# Shaping a minibinder against PemK

The target was the growth inhibitor PemK from an unclassified betaproteobacterium, a member of a family of toxins in bacterial toxin-antitoxin systems. The site took in an exposed loop, the strands beside it and the helix near the end of the chain.

Target sequence: MSLRRGDIVYVAVKGPYTTKPRPVVVVQATETLDLLESVTVCPITSVDLGALYVRVAITTGRRSGLDRDSWIMADKVVTVPRSALKLPPVGRLDVPELSQLEGALRTWLDL

Starting minibinder, 64 residues: MSDDEDFVNLDDPEERASAMRFLTELTNRLIAMHDAGATMREKLETGEQAVAAFKEMLRRRRAQ

In silico complex, binder last:
Amino acid sequence: MSLRRGDIVYVAVKGPYTTKPRPVVVVQATETLDLLESVTVCPITSVDLGALYVRVAITTGRRSGLDRDSWIMADKVVTVPRSALKLPPVGRLDVPELSQLEGALRTWLDL
Amino acid sequence: MSDDEDFVNLDDPEERASAMRFLTELTNRLIAMHDAGATMREKLETGEQAVAAFKEMLRRRRAQ
């Protein structure tokens, strides 16, 4: 089965400080995910509350597959190679969480 | 300055819960403002004011 918008998946991304996989949420339209070699995602963090008003607080529930309460960084939309995703997804946003994320993205991007 | 960004004690369950609730409420408020046609300036000003008030509430709670 293919990836869907709202799925929570780990990405194998090398950074200057760590190569540890990081959780992200898929924000790209589901119908495009099997057609393209890249996937647009938002990172998830559980430890960085830096600029509180620029972070969208999405309480990830037990369906999220995450170890702890976390936040979606709707201000950090990024594109990663599909090959960097660790499938299958570990979880999925519920309907209210996805709706809030959609609203946060529209608001942040002034759409 | 950066003390404000580390103000929340994430190891304290009450402060963690307060931060989660605050961020959820602020995000919903900003979304509602956007849907009502508020400018980006208005949304940013609201966010800055809300964060300042949240930090002040935590300071008062800790002093009590």

Every structure and effect described here came from a computational prediction of the interface, and none was measured.

The binder began as a loop followed by two helices. Its loop lay against target V47 and L49. Its first helix ran from target W71 past Q100 and G103 to the target's C terminus, and its second reached target L52, Y53 and D110. Each variant was compared with the parent sequence, meaning the best design up to that point, and its mutations were carried forward only if it ranked higher.

## The binder's loop and the faces of its helices

The first variant combined L to K at position 10, I to A at position 31 and F to L at position 54, and it ranked far lower. In the parent, binder L10 had rested on target V47 and W71, and binder I31 on target G103 and A104, while binder F54 had no consistent partner. The variant could not be placed reliably, so the loss of those two nonpolar patches was only a plausible explanation.

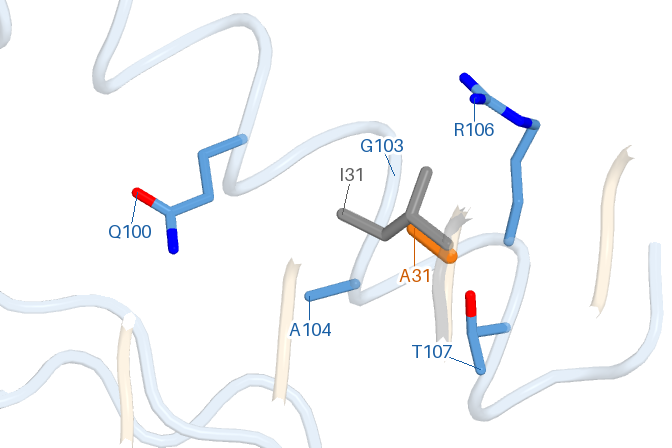
I to A at position 31 near target G103 and A104, with the old side chain in gray, the new one in orange and target residues in blue. Here and below, any dashes link polar atoms that lie close in one sampled model; the text counts only contacts that most of the models share.

Changing L to F at position 30, M to L at position 40 and V to L at position 51 gave a lower rank. Binder L30 had grazed target Y53 and T107, binder M40 had met target D110, and binder V51 had met target L52. All three replacements stayed hydrophobic, which suggested a problem of shape, but there was no dependable pose to show where.

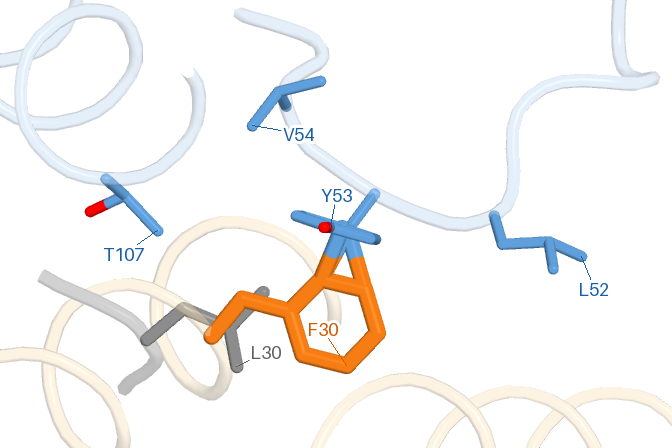
L to F at position 30, beside target Y53 and T107.

With E to Q at position 5, L to V at position 30 and I to V at position 31, the rank hardly moved. Binder V30 still brushed target Y53 and T107, and binder V31 kept target G103 while letting go of A104. Position 5 lost its faint contacts, and binder K43 lost its salt bridge to target D110. Modest trimming of the helix face appeared tolerable.

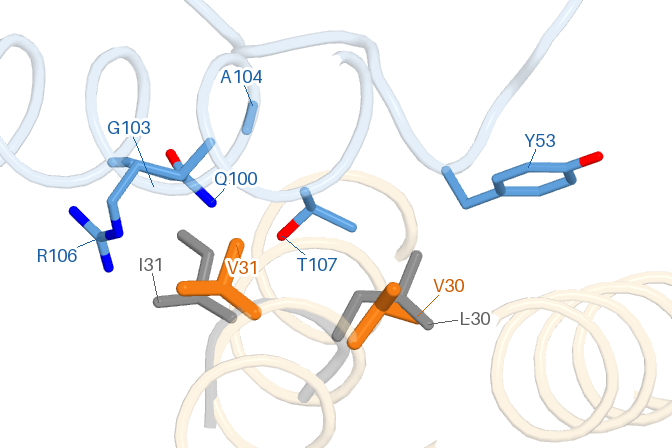
I to V at position 31 and L to V at position 30, with target Y53, G103, A104 and T107.

A variant carrying L to R at position 10, A to L at position 19 and D to F at position 35 ranked much lower. Binder A19 and D35 had only skimmed target L49 and R106, respectively. No trustworthy pose emerged, but a charge had again replaced the leucine facing target V47 and W71, making position 10 a suspect.

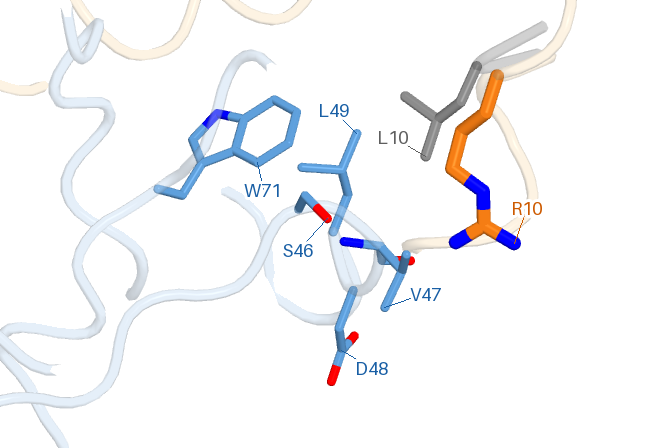
L to R at position 10, laid onto the parent's pose near target V47 and W71.

Next came D to N at position 6, R to V at position 16 and A to Q at position 36, which ranked higher and became the parent sequence. Binder V16 settled against target D69, which the arginine had scarcely reached. Binder N6 began to brush target V47 and L49, binder K55 gained target L49, and binder Q36 stayed clear of the interface. Closer packing may have helped, as may removing a negative charge near target D48.

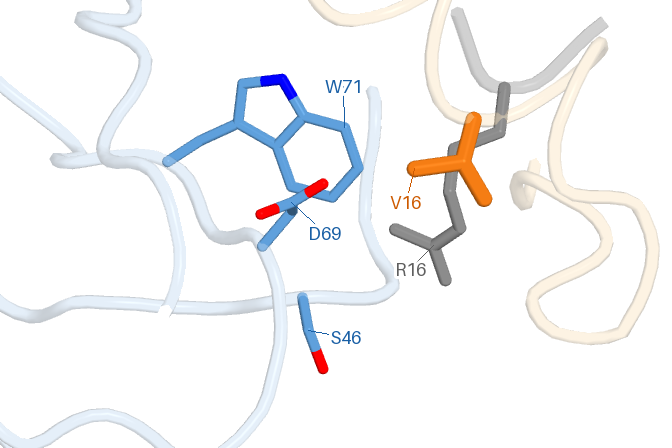
R to V at position 16, with target S46, D69 and W71.

## Around target W71 and the C terminus

Reverting N to D at position 6, along with L to K at position 23 and E to D at position 48, lowered the rank. Binder L23 had lain against target R55 and W71, and the lysine kept only W71. Binder D48 gained a hydrogen bond to target Y53, but binder F54 and K55 both left target L49. Placing a positive charge near target R55 was one possible cost.

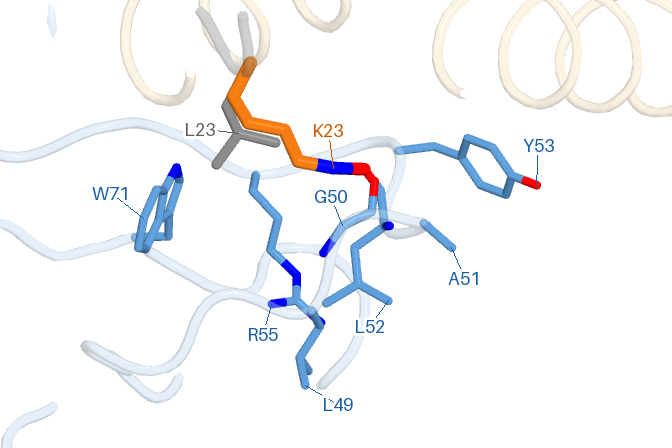
L to K at position 23, near target R55 and W71.

The combination of M to Y at position 20, T to I at position 24 and N to Y at position 28 ranked far below the parent. Binder M20 had fitted among target A57, D69 and W71, while binder T24 and N28 had hydrogen-bonded to target Q100, the former through backbone. Bulkier side chains may have crowded this stretch, although the variant's placement was too uncertain to tell.

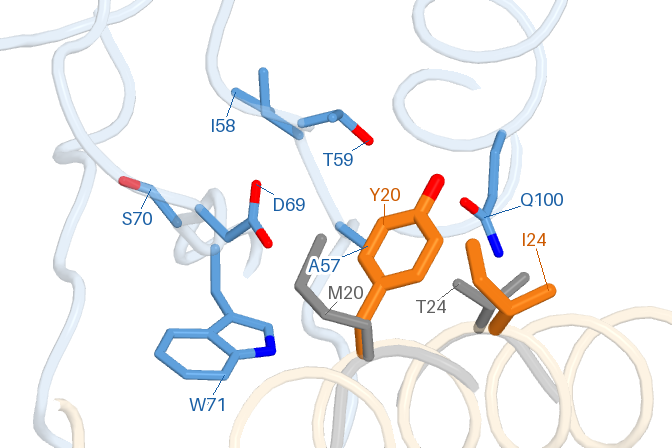
M to Y at position 20 and T to I at position 24, laid onto the parent's pose near target A57, W71 and Q100.

On its own, M to N at position 40 ranked lower. The methionine had leaned on target W108 and D110, whereas asparagine only just reached D110. Nearby, binder K43 lost both target T107 and its salt bridge to target D110. A short polar side chain seemed a poor substitute for a long nonpolar one beside the tryptophan.

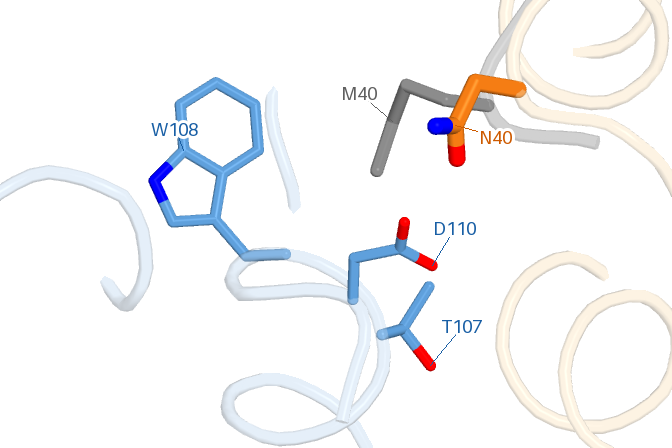
M to N at position 40, with target T107, W108 and D110.

S to D at position 18 left the rank essentially unchanged. Neither side chain made a lasting contact with the target. Some contacts vanished elsewhere, including a salt bridge from binder D35 to target R106, which suggested that they contributed little.

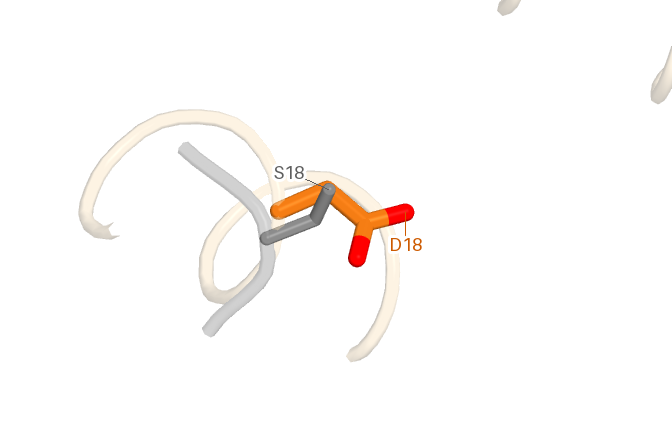
S to D at position 18, with no target residue close enough to draw.

Pairing N to G at position 6 with M to N at position 20 brought the rank down. Binder G6 grazed target D48 in place of V47 and L49. Binder N20 lost target D69 and kept only a faint touch on A57 and W71. Poorer coverage of the tryptophan was a reasonable explanation, though glycine could also have loosened the binder's loop.

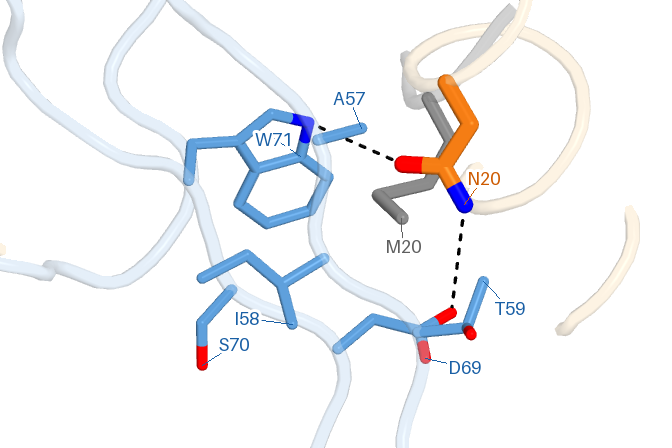
M to N at position 20, near target A57, D69 and W71.

The variant with L to T at position 23 and L to A at position 30 ranked higher, and both mutations were carried forward. Binder T23 preserved the packing against target R55 and W71 and added a hydrogen bond to W71. Threonine offers both a methyl group and a hydroxyl, which may have suited this partly polar spot. Binder A30 made only glancing contact with target Y53 and T107, and the two contributions could not be separated.

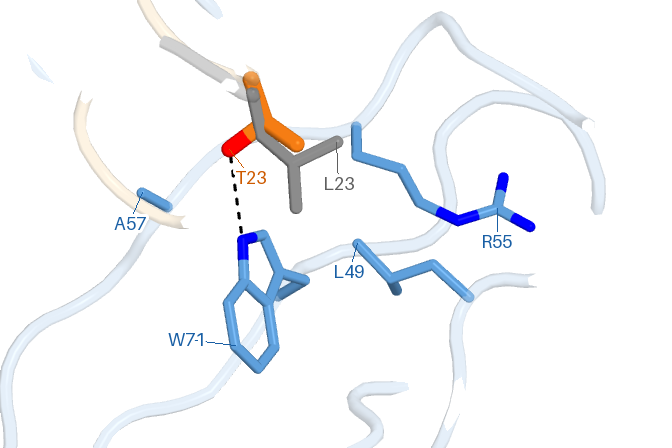
L to T at position 23, with target R55 and W71.

After L to F at position 10, the design ranked about level with its parent, so leucine stayed. In that parent the leucine lay against target V47 alone, and the ring extended to target S46, L49 and W71 as well. The site apparently had room for a larger hydrophobic group, but the wider contact brought no advantage.

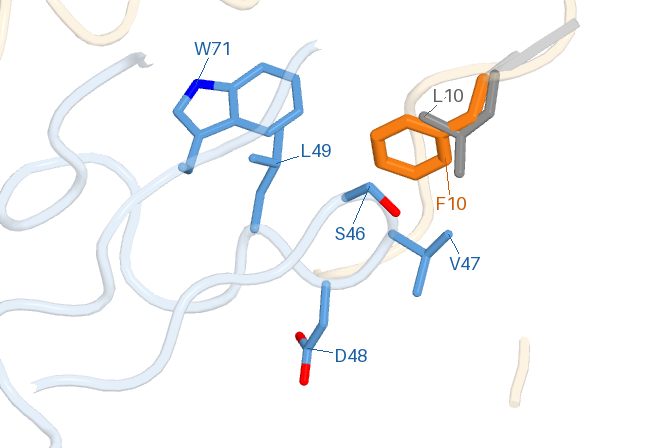
L to F at position 10, among target S46, V47, L49 and W71.

## Target Y53 and the surrounding surface

Together, D to E at position 11, A to T at position 30 and L to M at position 44 raised the rank and formed the next parent sequence. Binder T30 hydrogen-bonded to the backbone of target Y53, and binder T27 gained a bond to the backbone of target L52. Binder M44 lay against target Y53 as leucine had, and binder E11 had no regular partner. Small hydroxyl side chains can satisfy a loop's exposed backbone, a plausible but unisolated source of the gain.

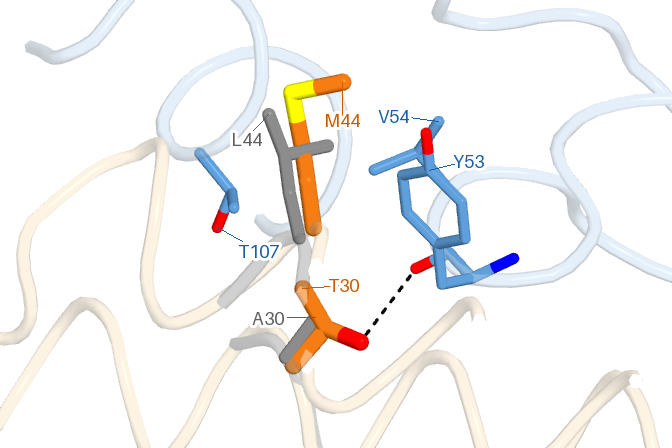
A to T at position 30 and L to M at position 44, with target Y53, V54 and T107.

T to K at position 23 with H to S at position 34 ranked far lower. Binder T23 had supplied the hydrogen bond to target W71. Binder H34 had covered target T107 and D110 and bonded to the backbone of target L111. The variant had no convincing pose, perhaps because two separate attachment points had been disturbed at once.

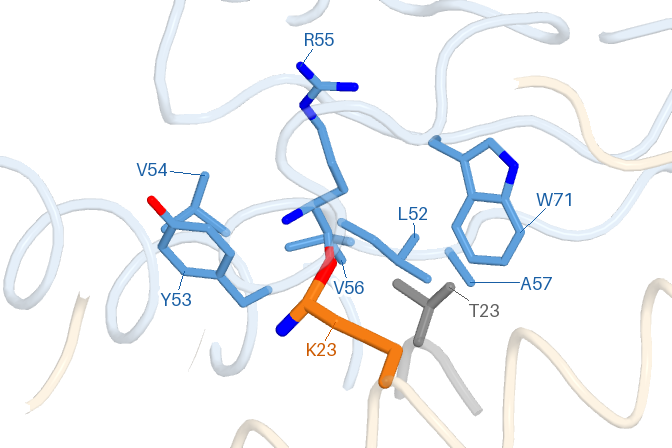
T to K at position 23, near target R55 and W71.

The single mutation M to K at position 40 sent the rank sharply lower. Methionine had sat against target W108, while lysine merely skimmed that residue and target Y53. Although lysine is similarly long and target D110 was in the neighborhood, no new salt bridge appeared. As with asparagine, the result pointed to a need for nonpolar packing here.

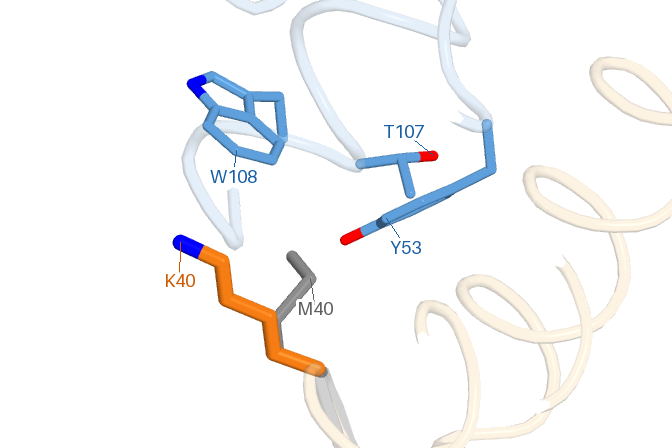
M to K at position 40, with target Y53, T107 and W108.

G to Y at position 47 ranked below the parent. Glycine had hardly touched target Y53, and the new ring pressed against both Y53 and V54. However, binder F22 lost target L52, binder L26 lost target Y53, and binder T27 lost its bond to the target backbone. The added bulk seemed to make its own contacts at the expense of the first helix.

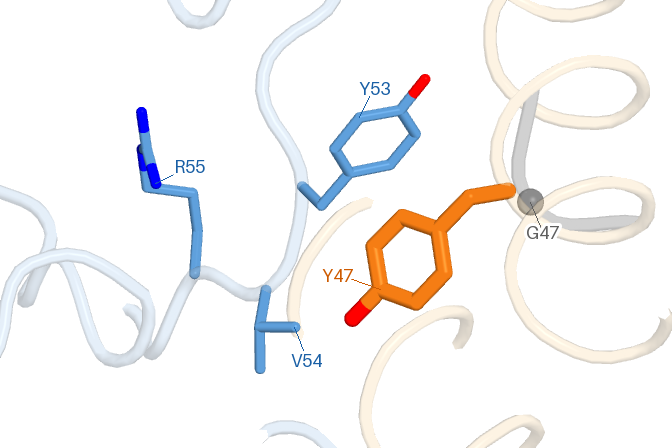
G to Y at position 47, beside target Y53, V54 and R55.

Changing A to D at position 32 made no real difference to the rank. Neither residue engaged the target, so the new charge presumably faced solvent.

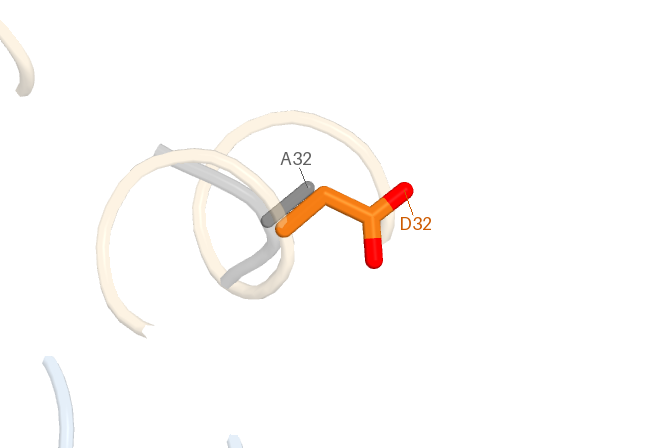
A to D at position 32, with no target residue near enough to show.

V to L at position 8, F to M at position 22 and I to Y at position 31 produced a variant that ranked lower. Binder L8 retained target L49, but binder M22 barely reached target L52, where the phenylalanine had packed. Binder Y31 kept target G103 and exchanged A104 for R106, while binder T30 lost its bond to target Y53. Tyrosine may have been too large for this close approach of helices, though the loss at position 22 could also have mattered.

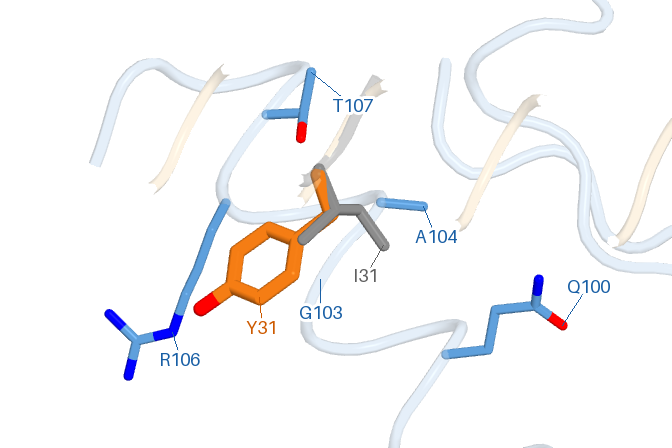
I to Y at position 31, with target G103, A104 and R106.

With M to F at position 44 alone, the variant ranked higher, and the mutation was kept. Both side chains lay against target Y53, but a rigid aromatic ring may have matched the tyrosine better. Elsewhere, binder N6 and V8 formed backbone-to-backbone hydrogen bonds with target L49 and V47, respectively, and binder V8 also packed against that valine. The contacts did not explain how the mutation influenced this loop.

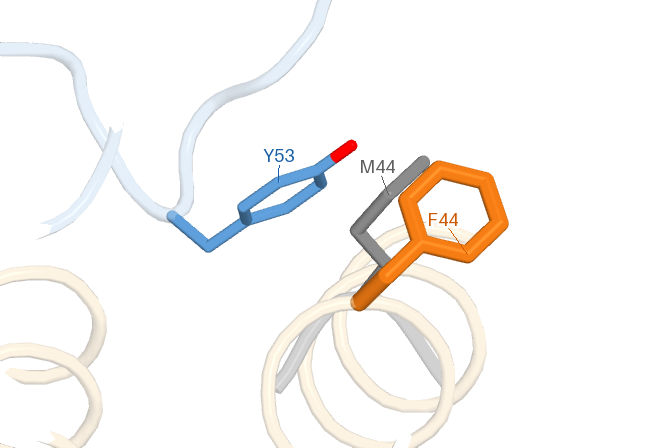
M to F at position 44, beside target Y53.

## The interface as a whole

That last variant was the best overall. It ranked far higher than the starting design, and its interface was predicted with confidence. It carried N6, E11, V16, T23, T30, Q36 and F44 in place of the original binder residues.

Final sequence: MSDDENFVNLEDPEEVASAMRFTTELTNRTIAMHDQGATMREKFETGEQAVAAFKEMLRRRRAQ

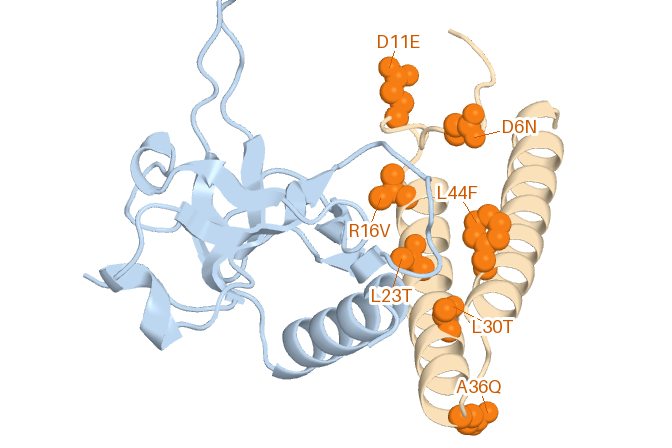
The final complex, with the target in pale blue, the binder in pale orange and side chains that differ from the start as orange spheres.

The predictions favored a binder that enclosed the target loop from V47 to Y53 with both nonpolar packing and hydrogen bonds to its backbone. The clearest evidence, from single mutations, supported phenylalanine at binder position 44 against target Y53 and methionine at position 40 near target W108, although that methionine was not among the final model's contacts. Position 10 accepted either leucine or phenylalanine against target V47.

Combined mutations gave more tentative support to methionine at binder position 20 and threonine at 23 around target W71, threonine at 30 beside the backbone of target Y53, and a medium branched side chain at 31 against target G103. Binder T24 and N28 retained their bonds to target Q100, and binder H34 its bond to the target's C terminus.

The predictions disfavored asparagine or lysine at binder position 40 and tyrosine in place of the glycine at 47. Less certainly, they also disfavored positive charges at 10 and 23 and large rings at 20, 30 and 31. Extra bulk was best avoided wherever it displaced the contacts that neighboring residues already made.